Biochemist: The target is a bacterial Tox-MPTase4 domain-containing protein, with this sequence: MAAKGTTDFIEGRLGGVLYDTTKLGRLEGYLGRRGVTLQVGDEFLPLGKAGGFDAVNGRLALKSNPTEYEVWHELNHYIQYRKLGPEAYSAQGRIAKEQYVFDALENSPKRWGALTPEQRTHAVDYIYAVGGIR

The starting minibinder is: SRKERLDAKFDRIEERMEEVREGLGPADARLLEIFVVQFLYNRVEEEIAGDDDDSEEDLRRFRRAFRRFVERLER

Backbone model:
Amino acid sequence: MAAKGTTDFIEGRLGGVLYDTTKLGRLEGYLGRRGVTLQVGDEFLPLGKAGGFDAVNGRLALKSNPTEYEVWHELNHYIQYRKLGPEAYSAQGRIAKEQYVFDALENSPKRWGALTPEQRTHAVDYIYAVGGIR
Amino acid sequence: SRKERLDAKFDRIEERMEEVREGLGPADARLLEIFVVQFLYNRVEEEIAGDDDDSEEDLRRFRRAFRRFVERLER
């Protein structure tokens, strides 16, 4: 499901800040209480994919040692799902799902500003690649 | 408790967002939905942040941006 999301640039992927491990543990608890299993590890994802959110099976997957960018991307899919509910979320095409995630990130000065230039370029390239807009 | 106070603040903001939703044109409805997604993300971040007060600053930034949006709609 990820476009060219596989990080191959630098430790921490595209030079980005790694997500805090204590916070990741709290995220696991948060999601678990809401029926979503957090899966952190390369074995949970197809080769070349940095993350995924499976609304049908209640799984949010991330590669080992995820960056903030990677976590924020997948968590925003979950947040949209929670906002819309299962039927409305599933009724969207991939473009609409990815568009909201991109819009949420670009319109957060804190998060957009915390990305490296390479990560921001990746986000823009990704939304265009799936057929969305900036 | 601190959690209860924060939840009450988030609930009040959410109520305001729902009030504003009524009668928006497509462009403004799109912008509101972006605010809603950001609000929900900030609420998640508060739940997982622990004793970090970063969430208070995030909420303040969100509220300023949302207020400006609402003020523009009311002009």

Structural biologist: Every structure and every effect on binding we discuss is computed, not measured in a laboratory.

Biochemist: Can Gly50→Glu with Asp54→Gly in the binder be regarded as beneficial?

Structural biologist: No, the pair is predicted to be highly detrimental. In the starting design, loop residue Gly50 grazes target Arg26, and Asp54 in helix 3 forms a salt bridge with target Lys110. The variant has no reliable pose. Glycine removes that charge and may loosen the helix.

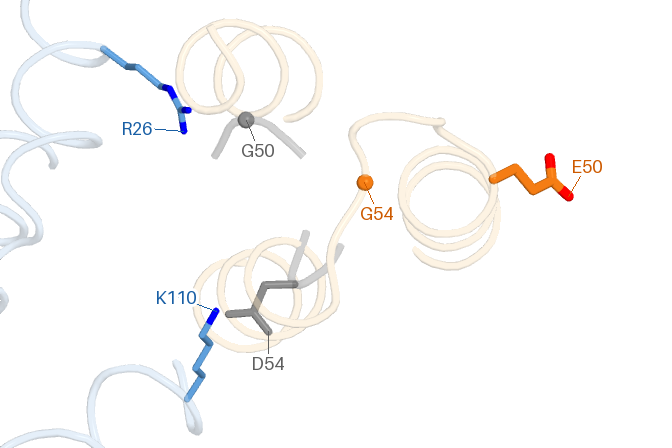
Asp54→Gly and Gly50→Glu, overlaid on the starting pose near Arg26 and Lys110, with old side chains gray, new ones orange and target residues blue. The close-ups each come from a single predicted structure, whose polar contacts are dashed; a bond that most other predictions lack is treated as absent in the text.

Biochemist: Which direction does binding move with Arg30→His, Gln38→Tyr, Asp54→Trp and Asp58→Trp?

Structural biologist: Steeply downward, in the prediction. In the parent, our best design so far, Arg30 lies against target Tyr100, Gln38 hydrogen-bonds to the backbone of target Asn107, and both aspartates pair with target Lys110. Tryptophans cannot keep those salt bridges, but without a dependable pose I can't assign blame.

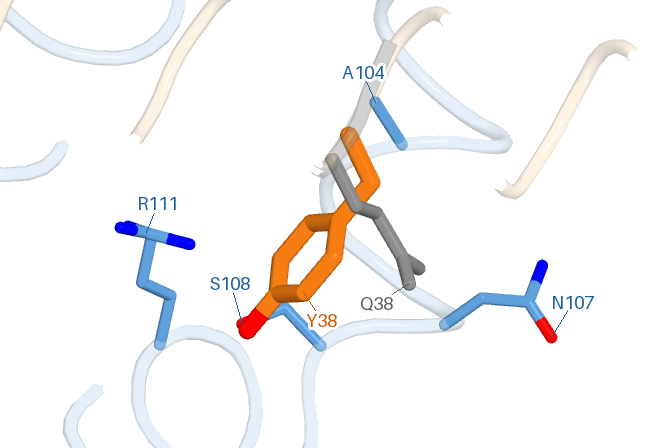
Gln38→Tyr, overlaid on the parent's pose near target Ala104, Asn107, Ser108 and Arg111.

Biochemist: How does binding shift, if at all, with Glu33→Asn, Ile34→Val, Ile48→Arg and Ala49→His?

Structural biologist: Predicted binding shifts far downward, with no trustworthy pose. On the target, Glu33 pairs with Lys83, Ile34 touches Asp103 and Asn107, and Ala49's backbone bonds to Arg26. Ile48 nestles among the target's Lys23, Arg26, Leu27 and Tyr30, where arginine would plausibly meet repulsion.

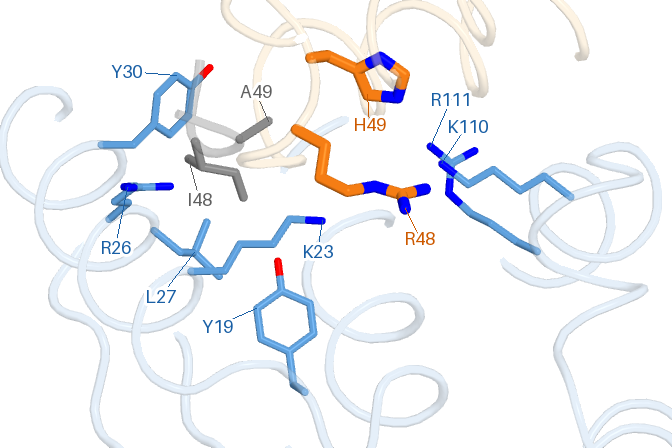
Ile48→Arg and Ala49→His, overlaid on the parent's pose near target Lys23, Arg26, Leu27 and Tyr30.

Biochemist: Explain briefly how Gln38→Asn, Tyr41→Leu, Ala49→Ser and Gly50→Glu change binding.

Structural biologist: They greatly boost predicted binding, and this variant becomes the parent. In helix 2, the shorter Asn38 trades the backbone of target Asn107 for that of Ala104, touches Ser108 and hydrogen-bonds to Arg111. Leu41 gives up tyrosine's hydrogen bond to target Trp72 but stays against Trp72, Leu75, Ile79 and Arg111, a largely greasy patch suited to leucine. Binder Glu45 now bonds to that tryptophan.

Ser49 loses a backbone bond to target Arg26, while Glu50 gains a salt bridge there. No mutation earns the credit alone, though Glu50's presence makes Asp54→Gly the likelier culprit earlier.

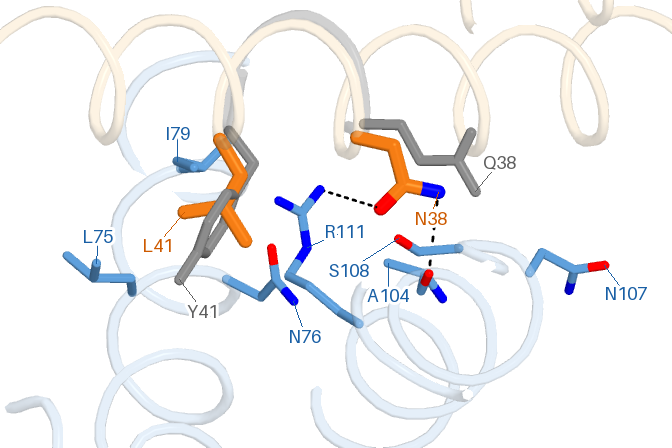
Tyr41→Leu and Gln38→Asn beside target Leu75, Ile79, Ala104 and Arg111.

Biochemist: Do Arg30→Leu and Asn38→Arg leave binding unchanged?

Structural biologist: No, computed binding goes down. Leu30 rests on target Tyr100, giving up the salt bridge Arg30 makes with target Asp103 in this parent. Arg38 bonds to the backbone of target Asn107 but loses the links to Ala104 and Arg111, perhaps being too long and too positive for that spot.

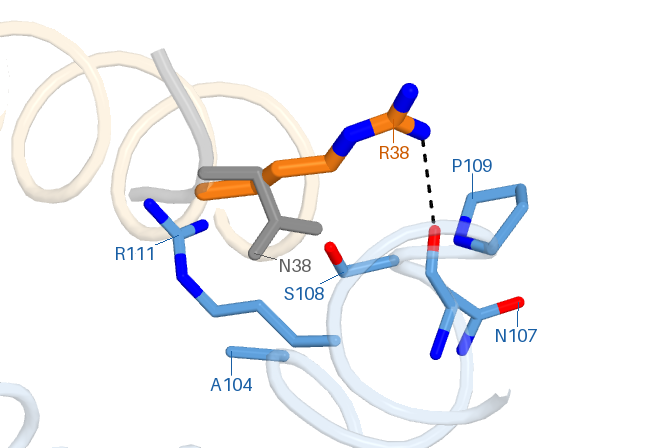
Asn38→Arg beside target Ala104, Asn107, Ser108 and Arg111.

Biochemist: Would you expect Asn42→Glu and Glu50→Asp to destabilise the complex?

Structural biologist: Yes, I'd expect it to be strongly destabilised. Glu42 replaces a hydrogen bond to target Arg111 with salt bridges to Lys110 and Arg111, yet binder Asp58 loses its hold on that lysine. Asp50 hardly reaches target Arg26, suggesting that glutamate's length matters as well as its charge.

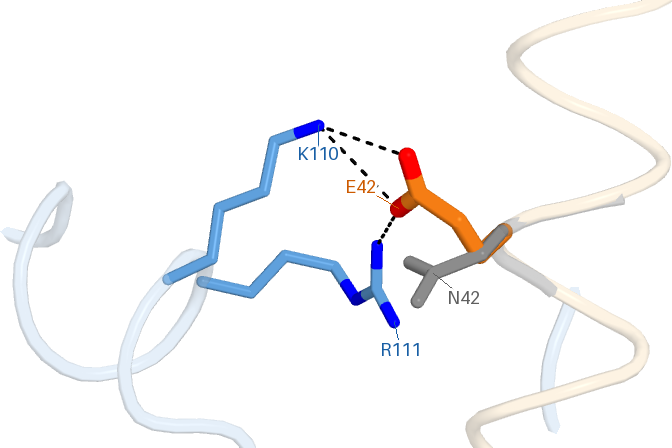
Asn42→Glu beside target Lys110 and Arg111.

Biochemist: Are Glu33→Leu, Ile34→Asn, Leu40→Ile and Ser49→Asp beneficial together?

Structural biologist: No, they are predicted to be very detrimental, and the pose is uncertain. In the parent, Glu33 and Ser49 only brush the target, Ile34 covers target Asp103 and Asn107, and Leu40 meets target Ile79. Asparagine at 34 may sacrifice useful nonpolar surface.

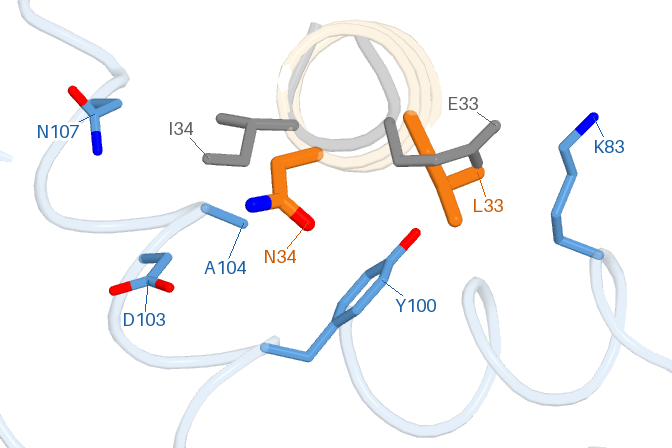
Ile34→Asn and Glu33→Leu, overlaid on the parent's pose near target Lys83, Tyr100, Asp103 and Asn107.

Biochemist: Which way does binding move with Arg21→Tyr, Arg30→Tyr, Glu47→Val and Ile48→Trp?

Structural biologist: Far downward, by prediction, with no credible placement. Replacing Arg21 in helix 1 should relieve repulsion from target Lys83, but Arg30's bridge to target Asp103 goes too. Glu47 normally leans on target Tyr30, and tryptophan may overfill Ile48's site among target Lys23, Arg26 and Leu27.

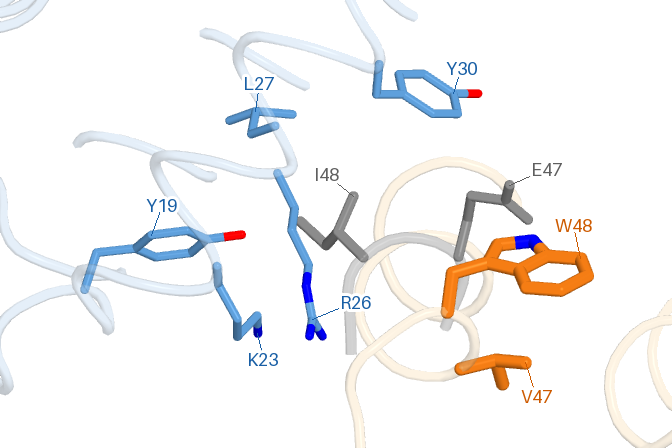
Ile48→Trp and Glu47→Val, overlaid on the parent's pose near target Lys23, Arg26, Leu27 and Tyr30.

Biochemist: Could you tell me how binding shifts with Arg30→Tyr, Ile34→Tyr, Asn42→Trp and Asp58→Glu?

Structural biologist: Modelled binding shifts sharply downward. Both tyrosines lie against target Tyr100, Tyr34 hydrogen-bonds to target Asp103, and Glu58 still pairs with target Lys110. However, Arg30's salt bridge disappears, Trp42 loses the hydrogen bond to target Arg111, and binder Asn38 leaves target Ala104. The added rings apparently don't repay those losses.

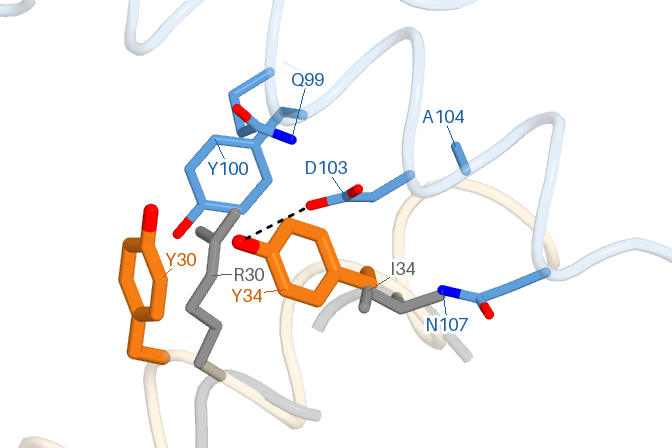
Ile34→Tyr and Arg30→Tyr beside target Tyr100, Asp103 and Asn107.

Biochemist: What do Ser49→Glu and Glu50→Phe do?

Structural biologist: They severely erode predicted binding. Glu49 gains a salt bridge to target Lys23 and a backbone bond to Arg26, but Phe50 scarcely meets that arginine, and binder Leu41 slips off target Trp72. An acid next door seems no substitute for Glu50.

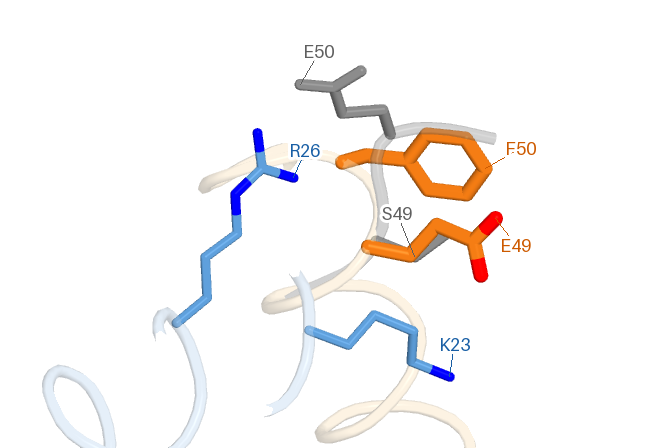
Glu50→Phe and Ser49→Glu beside target Lys23 and Arg26.

Biochemist: Is binding unchanged by Glu33→Leu with Ile34→Val?

Structural biologist: No, predicted binding goes far down, and no pose is convincing. Leucine removes an acid near target Lys83 and Tyr100, while valine offers less surface to target Asp103 and Asn107. Both appeared in earlier losing variants, but neither is isolated.

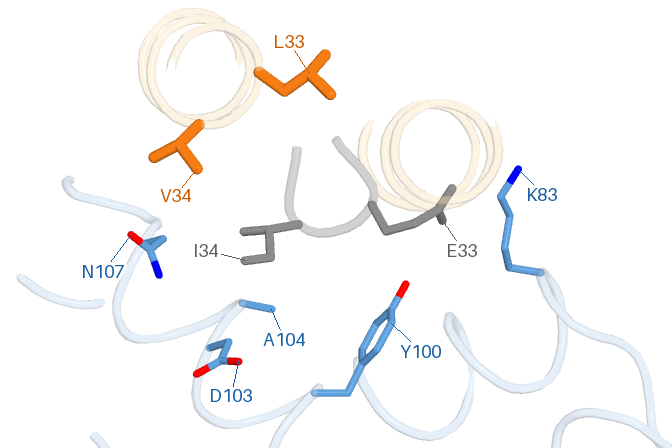
Ile34→Val and Glu33→Leu, overlaid on the parent's pose near target Lys83, Tyr100, Asp103 and Asn107.

Biochemist: Would you expect Lys3→Arg and Val44→Ile to destabilise the complex?

Structural biologist: No, the prediction is that it's stabilised, and both carry forward. Val44 touches target Tyr30, whereas Ile44, one carbon larger, also reaches Tyr78 and Ile79. Binder Glu47 gains a salt bridge to target Arg34. Position 3 makes no lasting contact either way, so fuller hydrophobic packing at 44 is the likelier explanation.

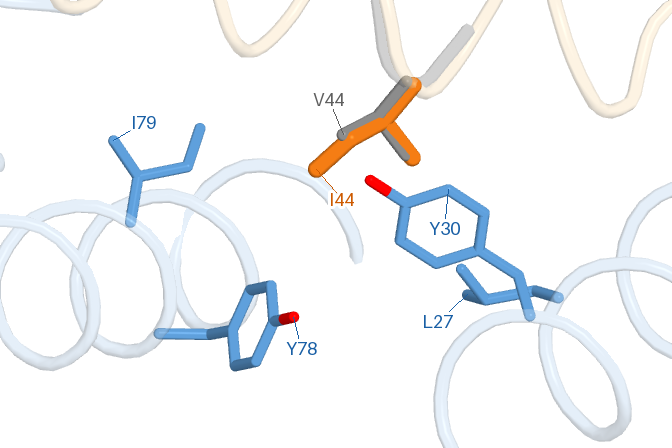
Val44→Ile beside target Leu27, Tyr30, Tyr78 and Ile79.

Biochemist: Can Leu40→Gln with Asp58→Tyr be regarded as beneficial?

Structural biologist: Yes, it is predicted to be beneficial, giving us a new parent. Gln40 keeps leucine's contact with target Ile79 but not Lys83. Tyr58 gives up the salt bridge to target Lys110 and finds no steady partner. These contacts don't explain the gain.

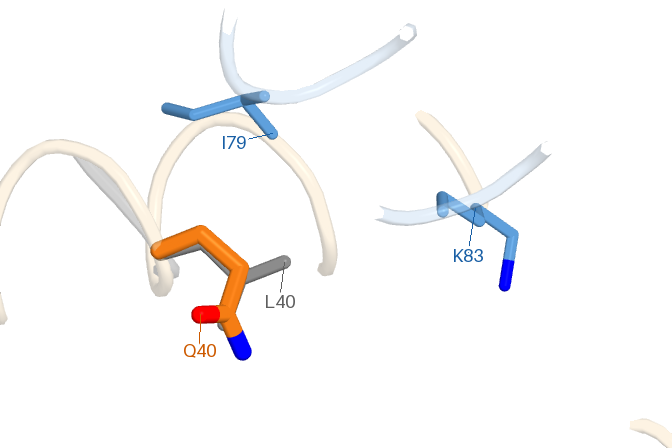
Leu40→Gln beside target Ile79 and Lys83.

Biochemist: Which direction does binding take with Phe39→Ile and Asn42→Asp?

Structural biologist: A steep downward one, as modelled. Asp42 turns the hydrogen bond with target Arg111 into a salt bridge, while binder Glu33 loses target Tyr100. Neither residue at 39 steadily touches the target, so that mutation might act through the binder's own fold. As with Glu42, an extra charge pair doesn't guarantee improvement.

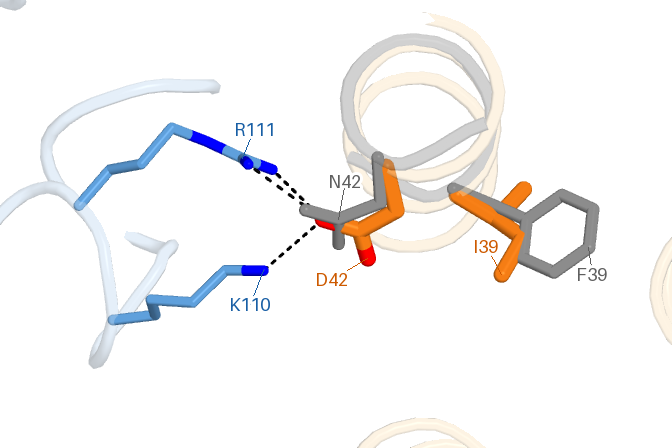
Asn42→Asp and Phe39→Ile, with target Lys110 and Arg111.

Biochemist: How does binding shift with Glu18→Gln, Ile44→Lys, Glu45→Ile and Glu50→Pro?

Structural biologist: It shifts far downward in the prediction, leaving no reliable pose. Glu18 has no regular target partner, but Lys44 would bring charge into a hydrophobic site. The others remove Glu45's bonds to target Tyr19 and Lys23, and Glu50's bridge to target Arg26.

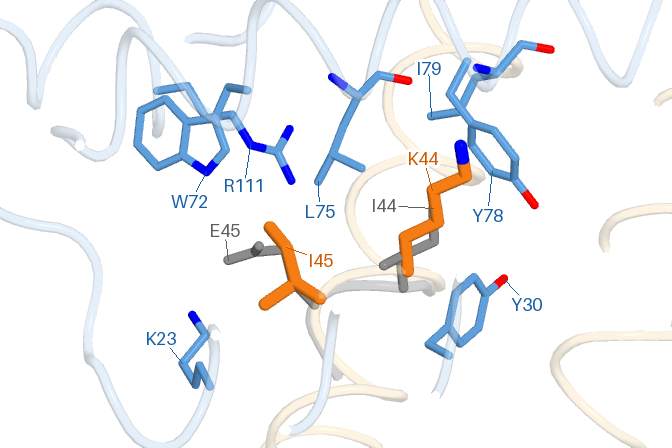
Ile44→Lys and Glu45→Ile, overlaid on the parent's pose near target Lys23, Tyr30, Tyr78 and Ile79.

Biochemist: Explain briefly the effect of Gln40→Gly, Leu41→Phe, Glu47→Gln and Glu50→Ile.

Structural biologist: They greatly erode computed binding, and the placement is doubtful. Glycine gives up Gln40's contact with target Ile79 and may weaken helix 2, while phenylalanine may fit leucine's site poorly. Neutralising Glu47 and Glu50 forfeits salt bridges to target Arg33 and Arg26, respectively.

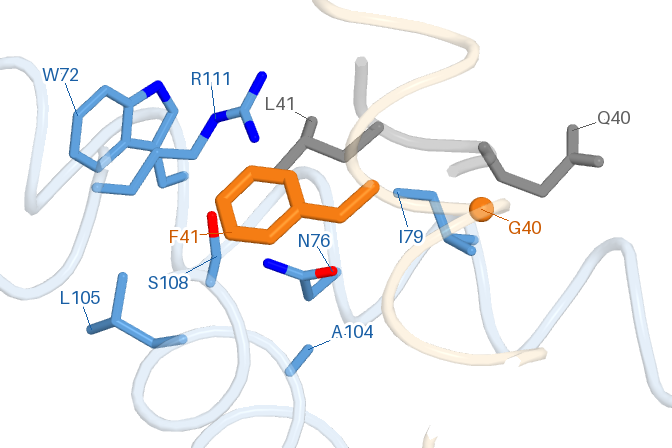
Leu41→Phe and Gln40→Gly beside target Trp72, Asn76, Ile79 and Arg111.

Biochemist: Do Leu41→Met, Asn42→Leu, Ile44→Arg and Glu45→Lys leave binding unchanged?

Structural biologist: No, predicted binding falls a long way, without a dependable pose. Methionine changes the shape presented to target Trp72 and Leu75, and Leu42's side chain cannot hydrogen-bond to target Arg111. Arg44 would put charge against target Ile79, and Lys45 would face target Lys23. Any of these could contribute.

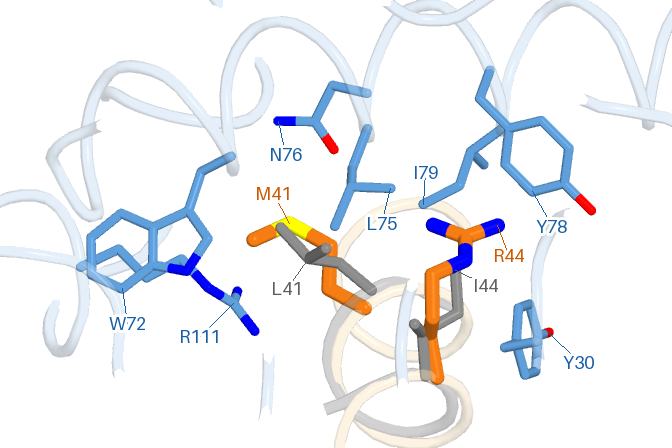
Leu41→Met and Ile44→Arg, overlaid on the parent's pose near target Tyr30, Trp72, Leu75 and Ile79.

Biochemist: Which design is best overall?

Structural biologist: The one carrying Lys3→Arg, Gln38→Asn, Leu40→Gln, Tyr41→Leu, Val44→Ile, Ala49→Ser, Gly50→Glu and Asp58→Tyr. It is predicted to bind far better than the start, with a confidently modelled interface. Its sequence is: SRRERLDAKFDRIEERMEEVREGLGPADARLLEIFVVNFQLNRIEEEISEDDDDSEEYLRRFRRAFRRFVERLER

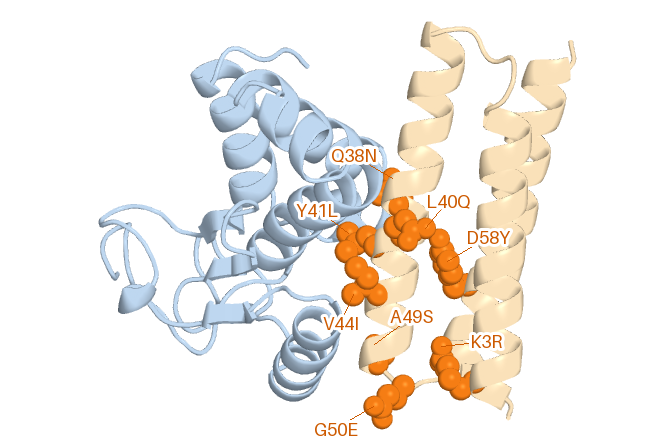
The final complex, with the target pale blue, the binder pale orange and side chains that differ from the start as orange spheres.

Biochemist: What does this target want from a binder?

Structural biologist: The predictions favor a stripe of medium-sized aliphatic side chains along helix 2. Ile34 meets target Asn107, and Val37 meets Ile79, Tyr100 and Ala104. Leu41 sits against the target's Trp72, Leu75 and Ile79, Ile44 against its Tyr30, Tyr78 and Ile79, and Ile48 against its Tyr19, Lys23, Arg26 and Leu27.

Around that stripe, they favor small neutral amides, with Asn38 bonding to the backbone of target Ala104 and Asn42 to target Arg111. Glutamates at 33, 45, 47 and 50 answer the target's Lys83, Lys23, Arg33 and Arg26, respectively.

They disfavor variants with positive charge at 38, 44, 45 or 48, bulky rings at 34, 42 or 48, acids at 42, or a shorter or uncharged replacement for Glu50. Since mutations always come in groups here, each of these preferences remains an inference.